An isoleucine near the end of the target chain stands out at this site, with two loops of a nanobody meeting around its nonpolar side chain. The target is a ThiS family protein from Planctomycetaceae.

Target sequence: MKIKVEYTAQVKKAAGTGAEEYDVSPGSTLQDLVKQVAESHSTALKPLLFPDSEALHPSILLFVSNEQVLWEEPLTLEPHQVVTILSPISGG

Starting nanobody: QVQLVESGGGLVQAGGSLRLSCAASGRTSSIVAMAWFRQAPGKEREFVAAVNIFGETHYADSVKGRFTISRDNAKNTVFLQMNSLKPEDTAVYYCAAALPPNYEPFYDDFDYWGQGTQVTVSS

This is the structural model for those sequences.
Amino acid sequence: MKIKVEYTAQVKKAAGTGAEEYDVSPGSTLQDLVKQVAESHSTALKPLLFPDSEALHPSILLFVSNEQVLWEEPLTLEPHQVVTILSPISGG
Amino acid sequence: QVQLVESGGGLVQAGGSLRLSCAASGRTSSIVAMAWFRQAPGKEREFVAAVNIFGETHYADSVKGRFTISRDNAKNTVFLQMNSLKPEDTAVYYCAAALPPNYEPFYDDFDYWGQGTQVTVSS
């Protein structure tokens, strides 16, 4: 199934684009997808999302189809959902 | 699905203060930024101030040090405290709200807009 991922602020700069589409297996979770995104952009984006390699950086917010989702709560993805990865604008 | 209602506009003397409020209703859990814009007669609408879901604020240069934006997340309300008002601040002030991913104050269109509230600063 295809999932659109949108990036903002520092995450967008690190990804090199504002949005991408990912093809994921049915039954994949939001957590699986975010890890795949990090591996697809392992030089700049991965260290921003997972600075300690196991947990999502607490300053990163995740939205699925415009509803905030907590990293700690597994969420199975559904077709046509849009995942948005937000970071603070400041920094640099 | 989001409605924005501004209040607090009016007539005030130069050097005075005014506090604008904007109440959001509807599907407000999706809002990632709120902002104030203003439009004077015969001019283009211009950015005034914004606050995002992270609490980061930004101001137009013309209002820095005089205006303060704040947000009450429990009530989905944003405020604009306007101090040291000048006749040049006379405009219709519009509240705006953004959904993901559009929360950067300088570059993105906002998704929802209020009807505006008139602020008139007399000399």

Residues are numbered sequentially along each chain, not by an antibody scheme. All structures here are computed predictions, and all outcomes are judged from the modelled interface rather than measured.

That isoleucine is the target's Ile89, which adjoins a nonpolar patch formed by Leu61, Phe63 and Leu86. The binder's CDR2 and CDR3 loops flank it, while CDR1 reaches the target's polar Asn66 and Glu67.

What happens with Asn52→Val + Tyr103→Thr? The binder's Asn52, in CDR2, grazes target Ile89, while its Tyr103, in CDR3, lies against target Thr8, Leu86 and Ile89 and hydrogen-bonds to Thr8 and the Ser87 backbone. Predicted binding is far weaker, and the starting design remains the current lead. No reliable binding arrangement emerges. Threonine may be too short to replace the ring, but either edit could be responsible.

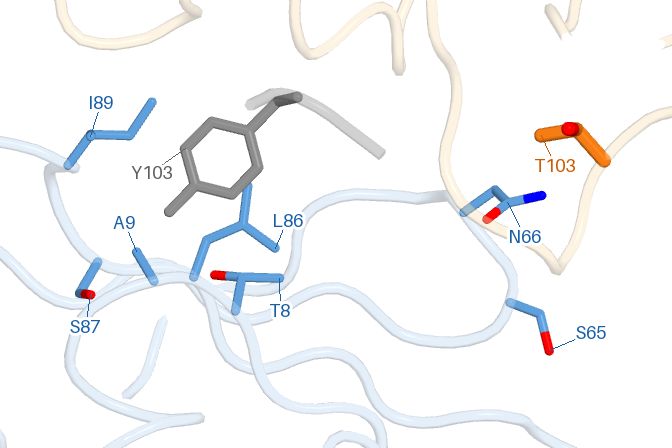
Tyr103→Thr laid onto the earlier pose, with the old side chain gray, the new one orange, and target residues including Thr8, Leu86 and Ile89 blue. Only one of the repeated predictions is pictured each time, with dashes for its possible hydrogen bonds; the text counts only contacts that most of the models share.

How does Thr57→Ile + Tyr103→Phe fare? The binder's Thr57, in CDR2, has no lasting contact, and position 103 loses only its hydroxyl. The modelled interface improves, and both edits are carried forward. Phe103 gives up the hydrogen bonds but rests against target Thr8, Ala9, Leu86 and Ile89, while binder His58 and Pro105 now reach Ile89. A fully nonpolar ring may suit this patch, although Ile57, still without steady contact, could help indirectly.

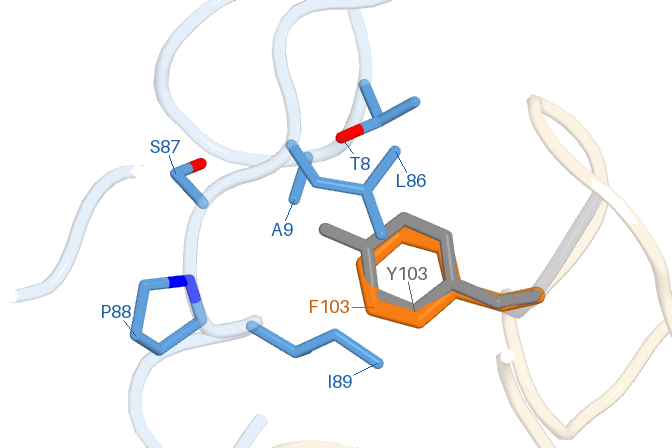
Tyr103→Phe beside target Thr8, Ala9, Leu86 and Ile89.

What of Pro100→Leu, where the CDR3 proline sits on target Phe63 and Thr84? The variant is far inferior by the score and is dropped. It cannot be placed on the target with confidence, suggesting that proline's compact shape or backbone restraint matters more than added nonpolar bulk.

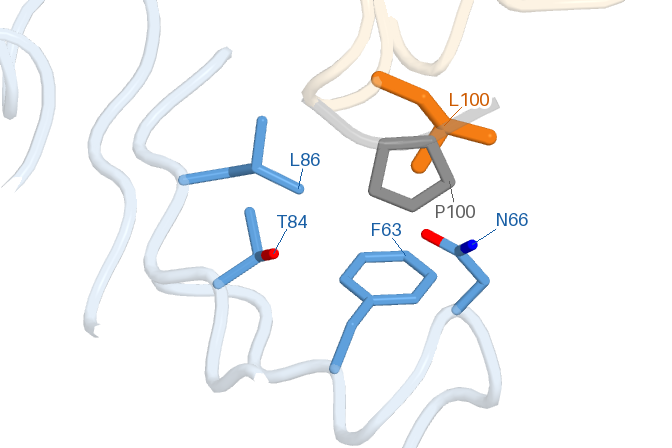
Pro100→Leu with target Phe63, Asn66 and Thr84.

What does Pro101→Lys do to the neighbouring proline, which leans on target Glu6? Predicted binding is stronger, and this becomes the current lead. Lys101 still touches Glu6, but forms no salt bridge and lies near the like charge of target Lys4. Binder Ser29 gains a hydrogen bond to target Glu67 and binder Glu104 meets target Ala9, while binder Ser30 loses its bond to the target's Asn66 backbone. Removing proline may let the loop settle differently.

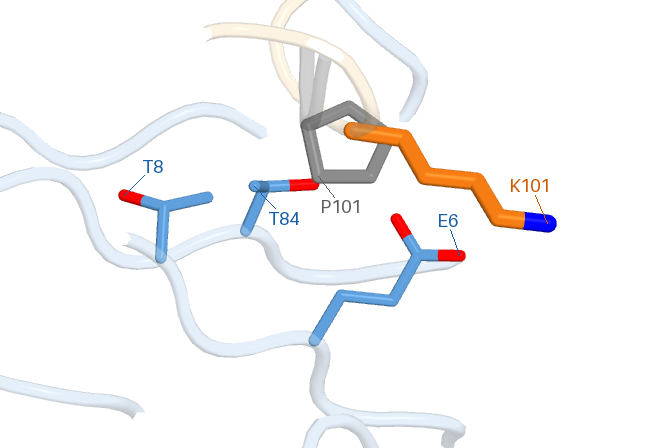
Pro101→Lys near target Glu6, Thr8 and Thr84.

How does the interface respond to Phe103→Met, replacing the ring that now touches target Thr8, Leu86 and Ile89? Predicted binding is about the same, so phenylalanine stays. Methionine keeps only Leu86, and binder Glu104 stops resting on target Ala9, though binder Pro100 gains contact with Leu86. A long, flexible nonpolar chain apparently can stand in for the ring.

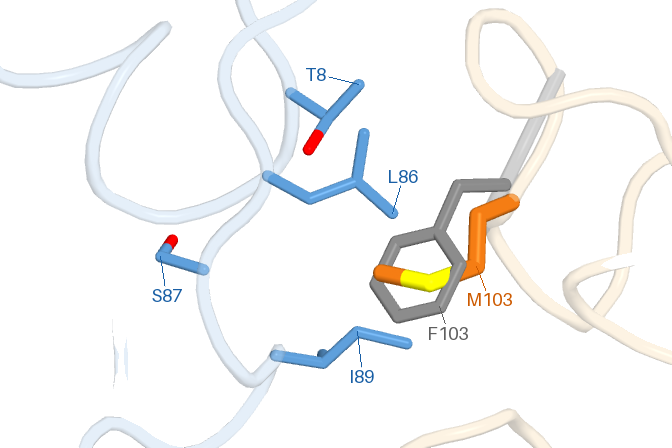
Phe103→Met among target Thr8, Leu86 and Ile89.

What follows from Leu99→Gly, at a CDR3 residue that only brushes target Asn66? The modelled interface deteriorates, and leucine is kept. Glycine makes no stable contact, and binder Glu104 loses both its packing against target Ala9 and its hydrogen bond to that residue's backbone. Leucine may support the loop's shape, which flexible glycine would loosen.

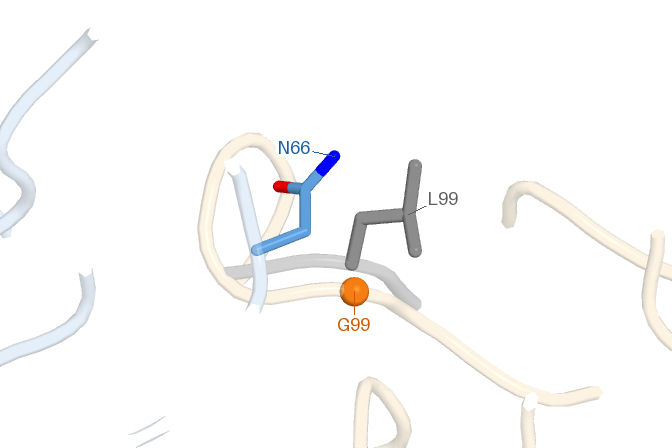
Leu99→Gly beside target Asn66.

And Lys101→His, where the binder's lysine lies against target Glu6 and near Lys4? The variant is roughly level by the score, and lysine remains. Histidine only skims Glu6, so the earlier gain here more likely reflects losing proline than acquiring a full positive charge.

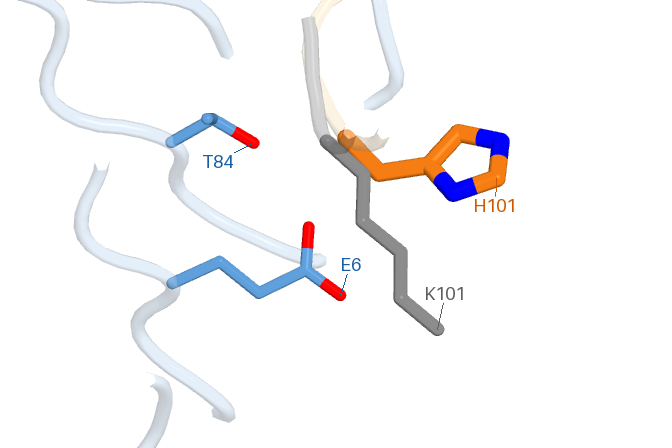
Lys101→His with target Glu6 and Thr84.

What comes of Leu99→Pro + Phe106→Tyr, both in CDR3? The leucine is marginally in touch with target Asn66, and the phenylalanine rests on target Ile89. Predicted binding is weaker, so neither edit is kept. Pro99 still grazes Asn66, Tyr106 has no persistent contact, and binder Glu104 again loses its hold on target Ala9. That echo of the glycine variant hints at position 99, but the new hydroxyl may also cost something.

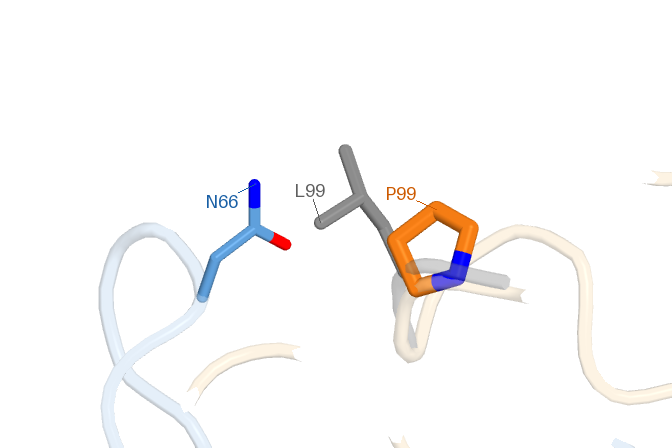
Leu99→Pro beside target Asn66.

What if Phe103→His puts a different ring against target Thr8, Leu86 and Ile89? The modelled interface deteriorates sharply, and the current lead stands. The prediction finds no dependable docking. Histidine is smaller and more polar than phenylalanine, so aromatic character alone seems insufficient for this patch.

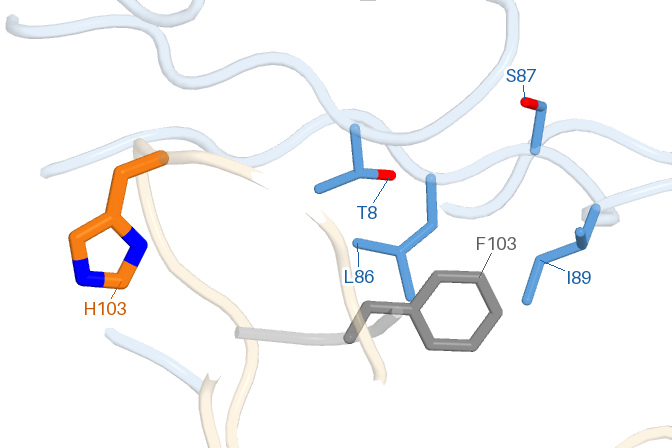
Phe103→His laid onto the earlier pose, with target Thr8, Leu86 and Ile89.

What is the effect of Ala33→Ile, at a CDR1 position with no steady partner on the target? The variant is superior by the score and becomes the current lead. Ile33 has no such partner either, but CDR3's contacts shift. The binder's Phe103 backbone hydrogen-bonds to target Thr8, its Glu104 packs against Thr8 instead of Ala9, and its Pro105 meets Ala9. The larger side chain may brace CDR3 from within, though the contacts do not establish how.

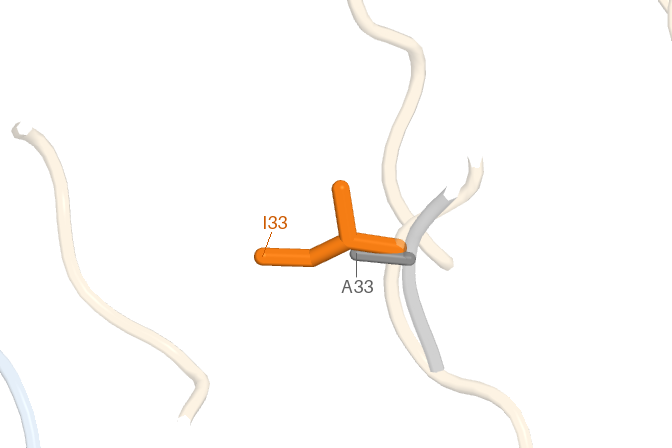
Ala33→Ile, with no target residue close enough to be drawn.

Where does Pro100→Tyr + Phe103→Pro take the design? The binder's proline touches target Phe63, Asn66 and Thr84, while its phenylalanine covers Ala9, Leu86 and Ile89 and bonds through its backbone to Thr8. Predicted binding is much weaker, and both edits are discarded. No convincing complex forms in the model. Tyrosine may crowd position 100, and proline at 103 lacks both reach and a backbone NH, but their effects cannot be separated.

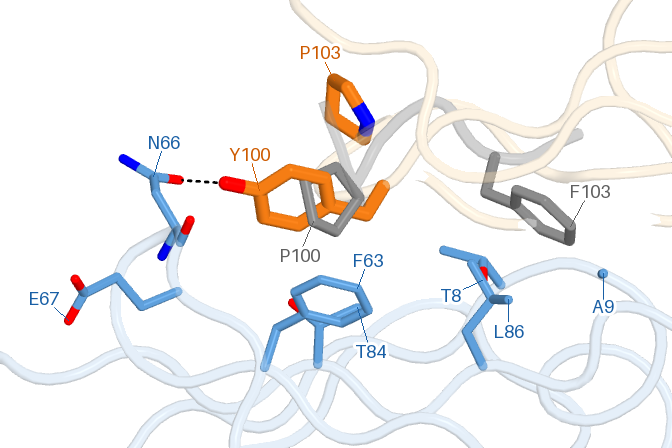
Pro100→Tyr + Phe103→Pro with target Thr8, Ala9, Phe63, Thr84 and Leu86.

How does Phe103→Ile compare, on that same surface of target Ala9, Leu86 and Ile89? It is far inferior by the score, so phenylalanine stays. Isoleucine only brushes the patch, binder Glu104 loses its contacts with target Thr8 and Ala9, and binder Arg27 no longer packs against target Glu67. New contacts from binder Ser30 and Leu99 to target Asn66 do not compensate. Since methionine is tolerated, isoleucine probably is too short or branches too near the backbone.

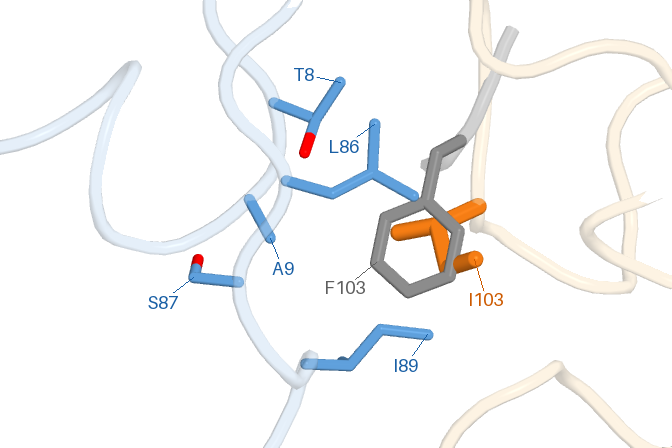
Phe103→Ile among target Thr8, Ala9, Leu86 and Ile89.

What does Leu99→Gly do now that the binder carries Ile33, with the leucine still just grazing target Asn66? The modelled interface deteriorates greatly, and the edit is rejected. Glycine again lacks a stable contact, binder Phe103 and Glu104 lose their links to target Thr8, and binder Arg27 loses its packing against target Glu67. These distant losses again suggest a structural role for leucine.

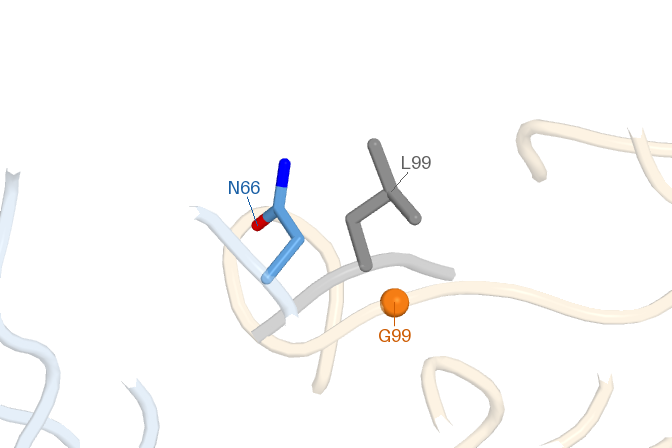
Leu99→Gly near target Asn66.

What about Ser30→His + Glu56→Arg? The binder's Ser30, in CDR1, touches target Asn66. Its Glu56, in CDR2, lies against target Pro88 and Ile89, hydrogen-bonding to the backbone of Ile89 and Ser90 and to the Ser90 side chain. Predicted binding is far weaker, leaving the current lead unchanged. The variant has no trustworthy placement. Arginine probably cannot replace glutamate as a hydrogen-bond acceptor, though the bulkier histidine may share the blame.

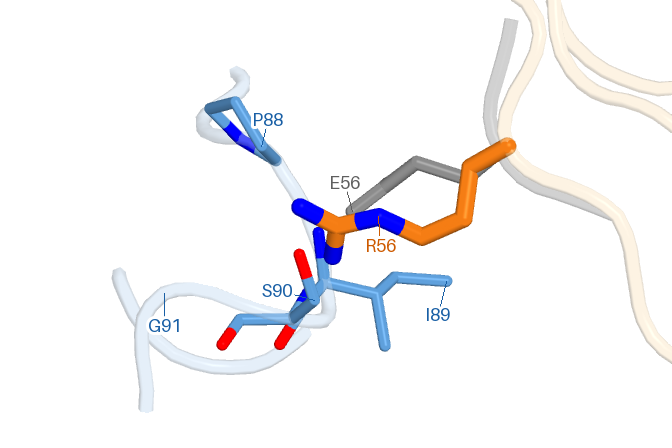
Glu56→Arg laid onto the earlier pose, with target Pro88, Ile89 and Ser90.

How does Asn52→Tyr play out, where the CDR2 asparagine scarcely reaches target Ile89? By the score it is greatly inferior, and asparagine is retained. The model settles on no clear binding mode. So slight a contact does not explain this, but a large ring may not fit here.

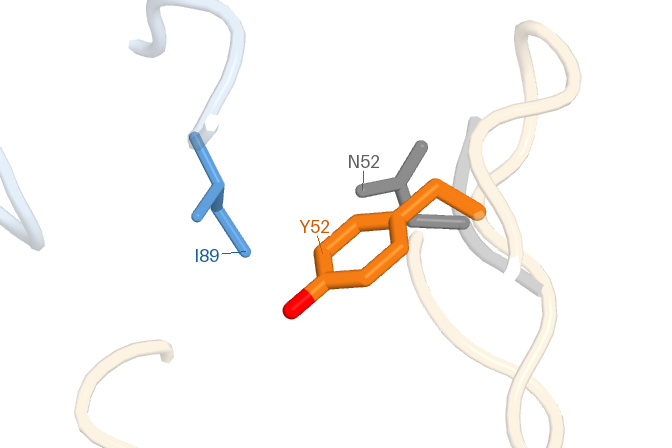
Asn52→Tyr laid onto the earlier pose, beside target Ile89.

What results from Arg27→Gln? This CDR1 arginine lies along target Glu67, forms a salt bridge with it, and hydrogen-bonds to the target's Ser65 backbone. The modelled interface deteriorates severely, so arginine stays. The binder's position becomes uncertain, plausibly because shorter, neutral glutamine cannot supply the charge pairing.

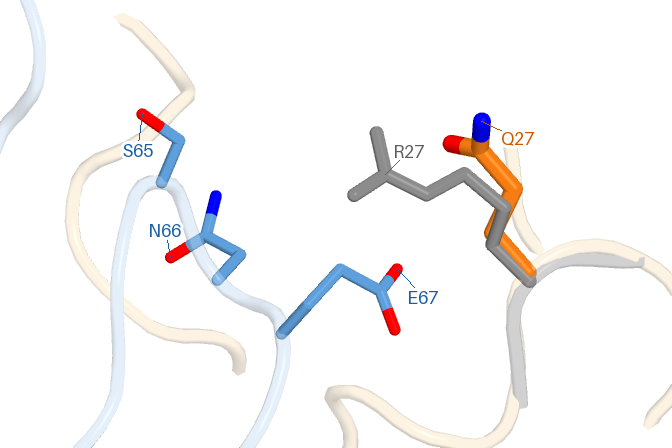
Arg27→Gln laid onto the earlier pose, with target Ser65, Asn66 and Glu67.

The best design overall carries Ala33→Ile + Thr57→Ile + Pro101→Lys + Tyr103→Phe, and its predicted binding is far stronger than that of the starting nanobody.

Final sequence: QVQLVESGGGLVQAGGSLRLSCAASGRTSSIVIMAWFRQAPGKEREFVAAVNIFGEIHYADSVKGRFTISRDNAKNTVFLQMNSLKPEDTAVYYCAAALPKNFEPFYDDFDYWGQGTQVTVSS

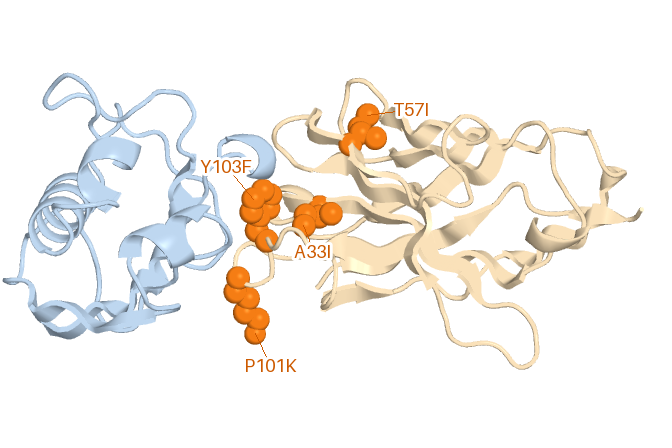
The final complex, with the target pale blue, the binder pale orange and side chains that differ from the start as orange spheres.

What, then, does this target want? The predictions favor nonpolar cover for its Leu61, Phe63, Leu86 and Ile89, supplied by binder Val32, Ile53, Phe54, a compact Pro100, Phe103 and Pro105. Position 103 does best with a long, nonpolar side chain, phenylalanine or methionine, and poorly with histidine or isoleucine.

Around that core, the models favor charged and polar partners: binder Arg27 and Ser29 for target Glu67, binder Glu104 for a salt bridge with target Lys12, and probably an acceptor such as binder Glu56 for the target's Ile89 and Ser90 backbone. Among the binder's supporting positions, they prefer isoleucine at 33, leucine at 99, and lysine or histidine at 101. They argue against glycine at 99, added bulk at 52 or 100, and removing the positive charge at 27.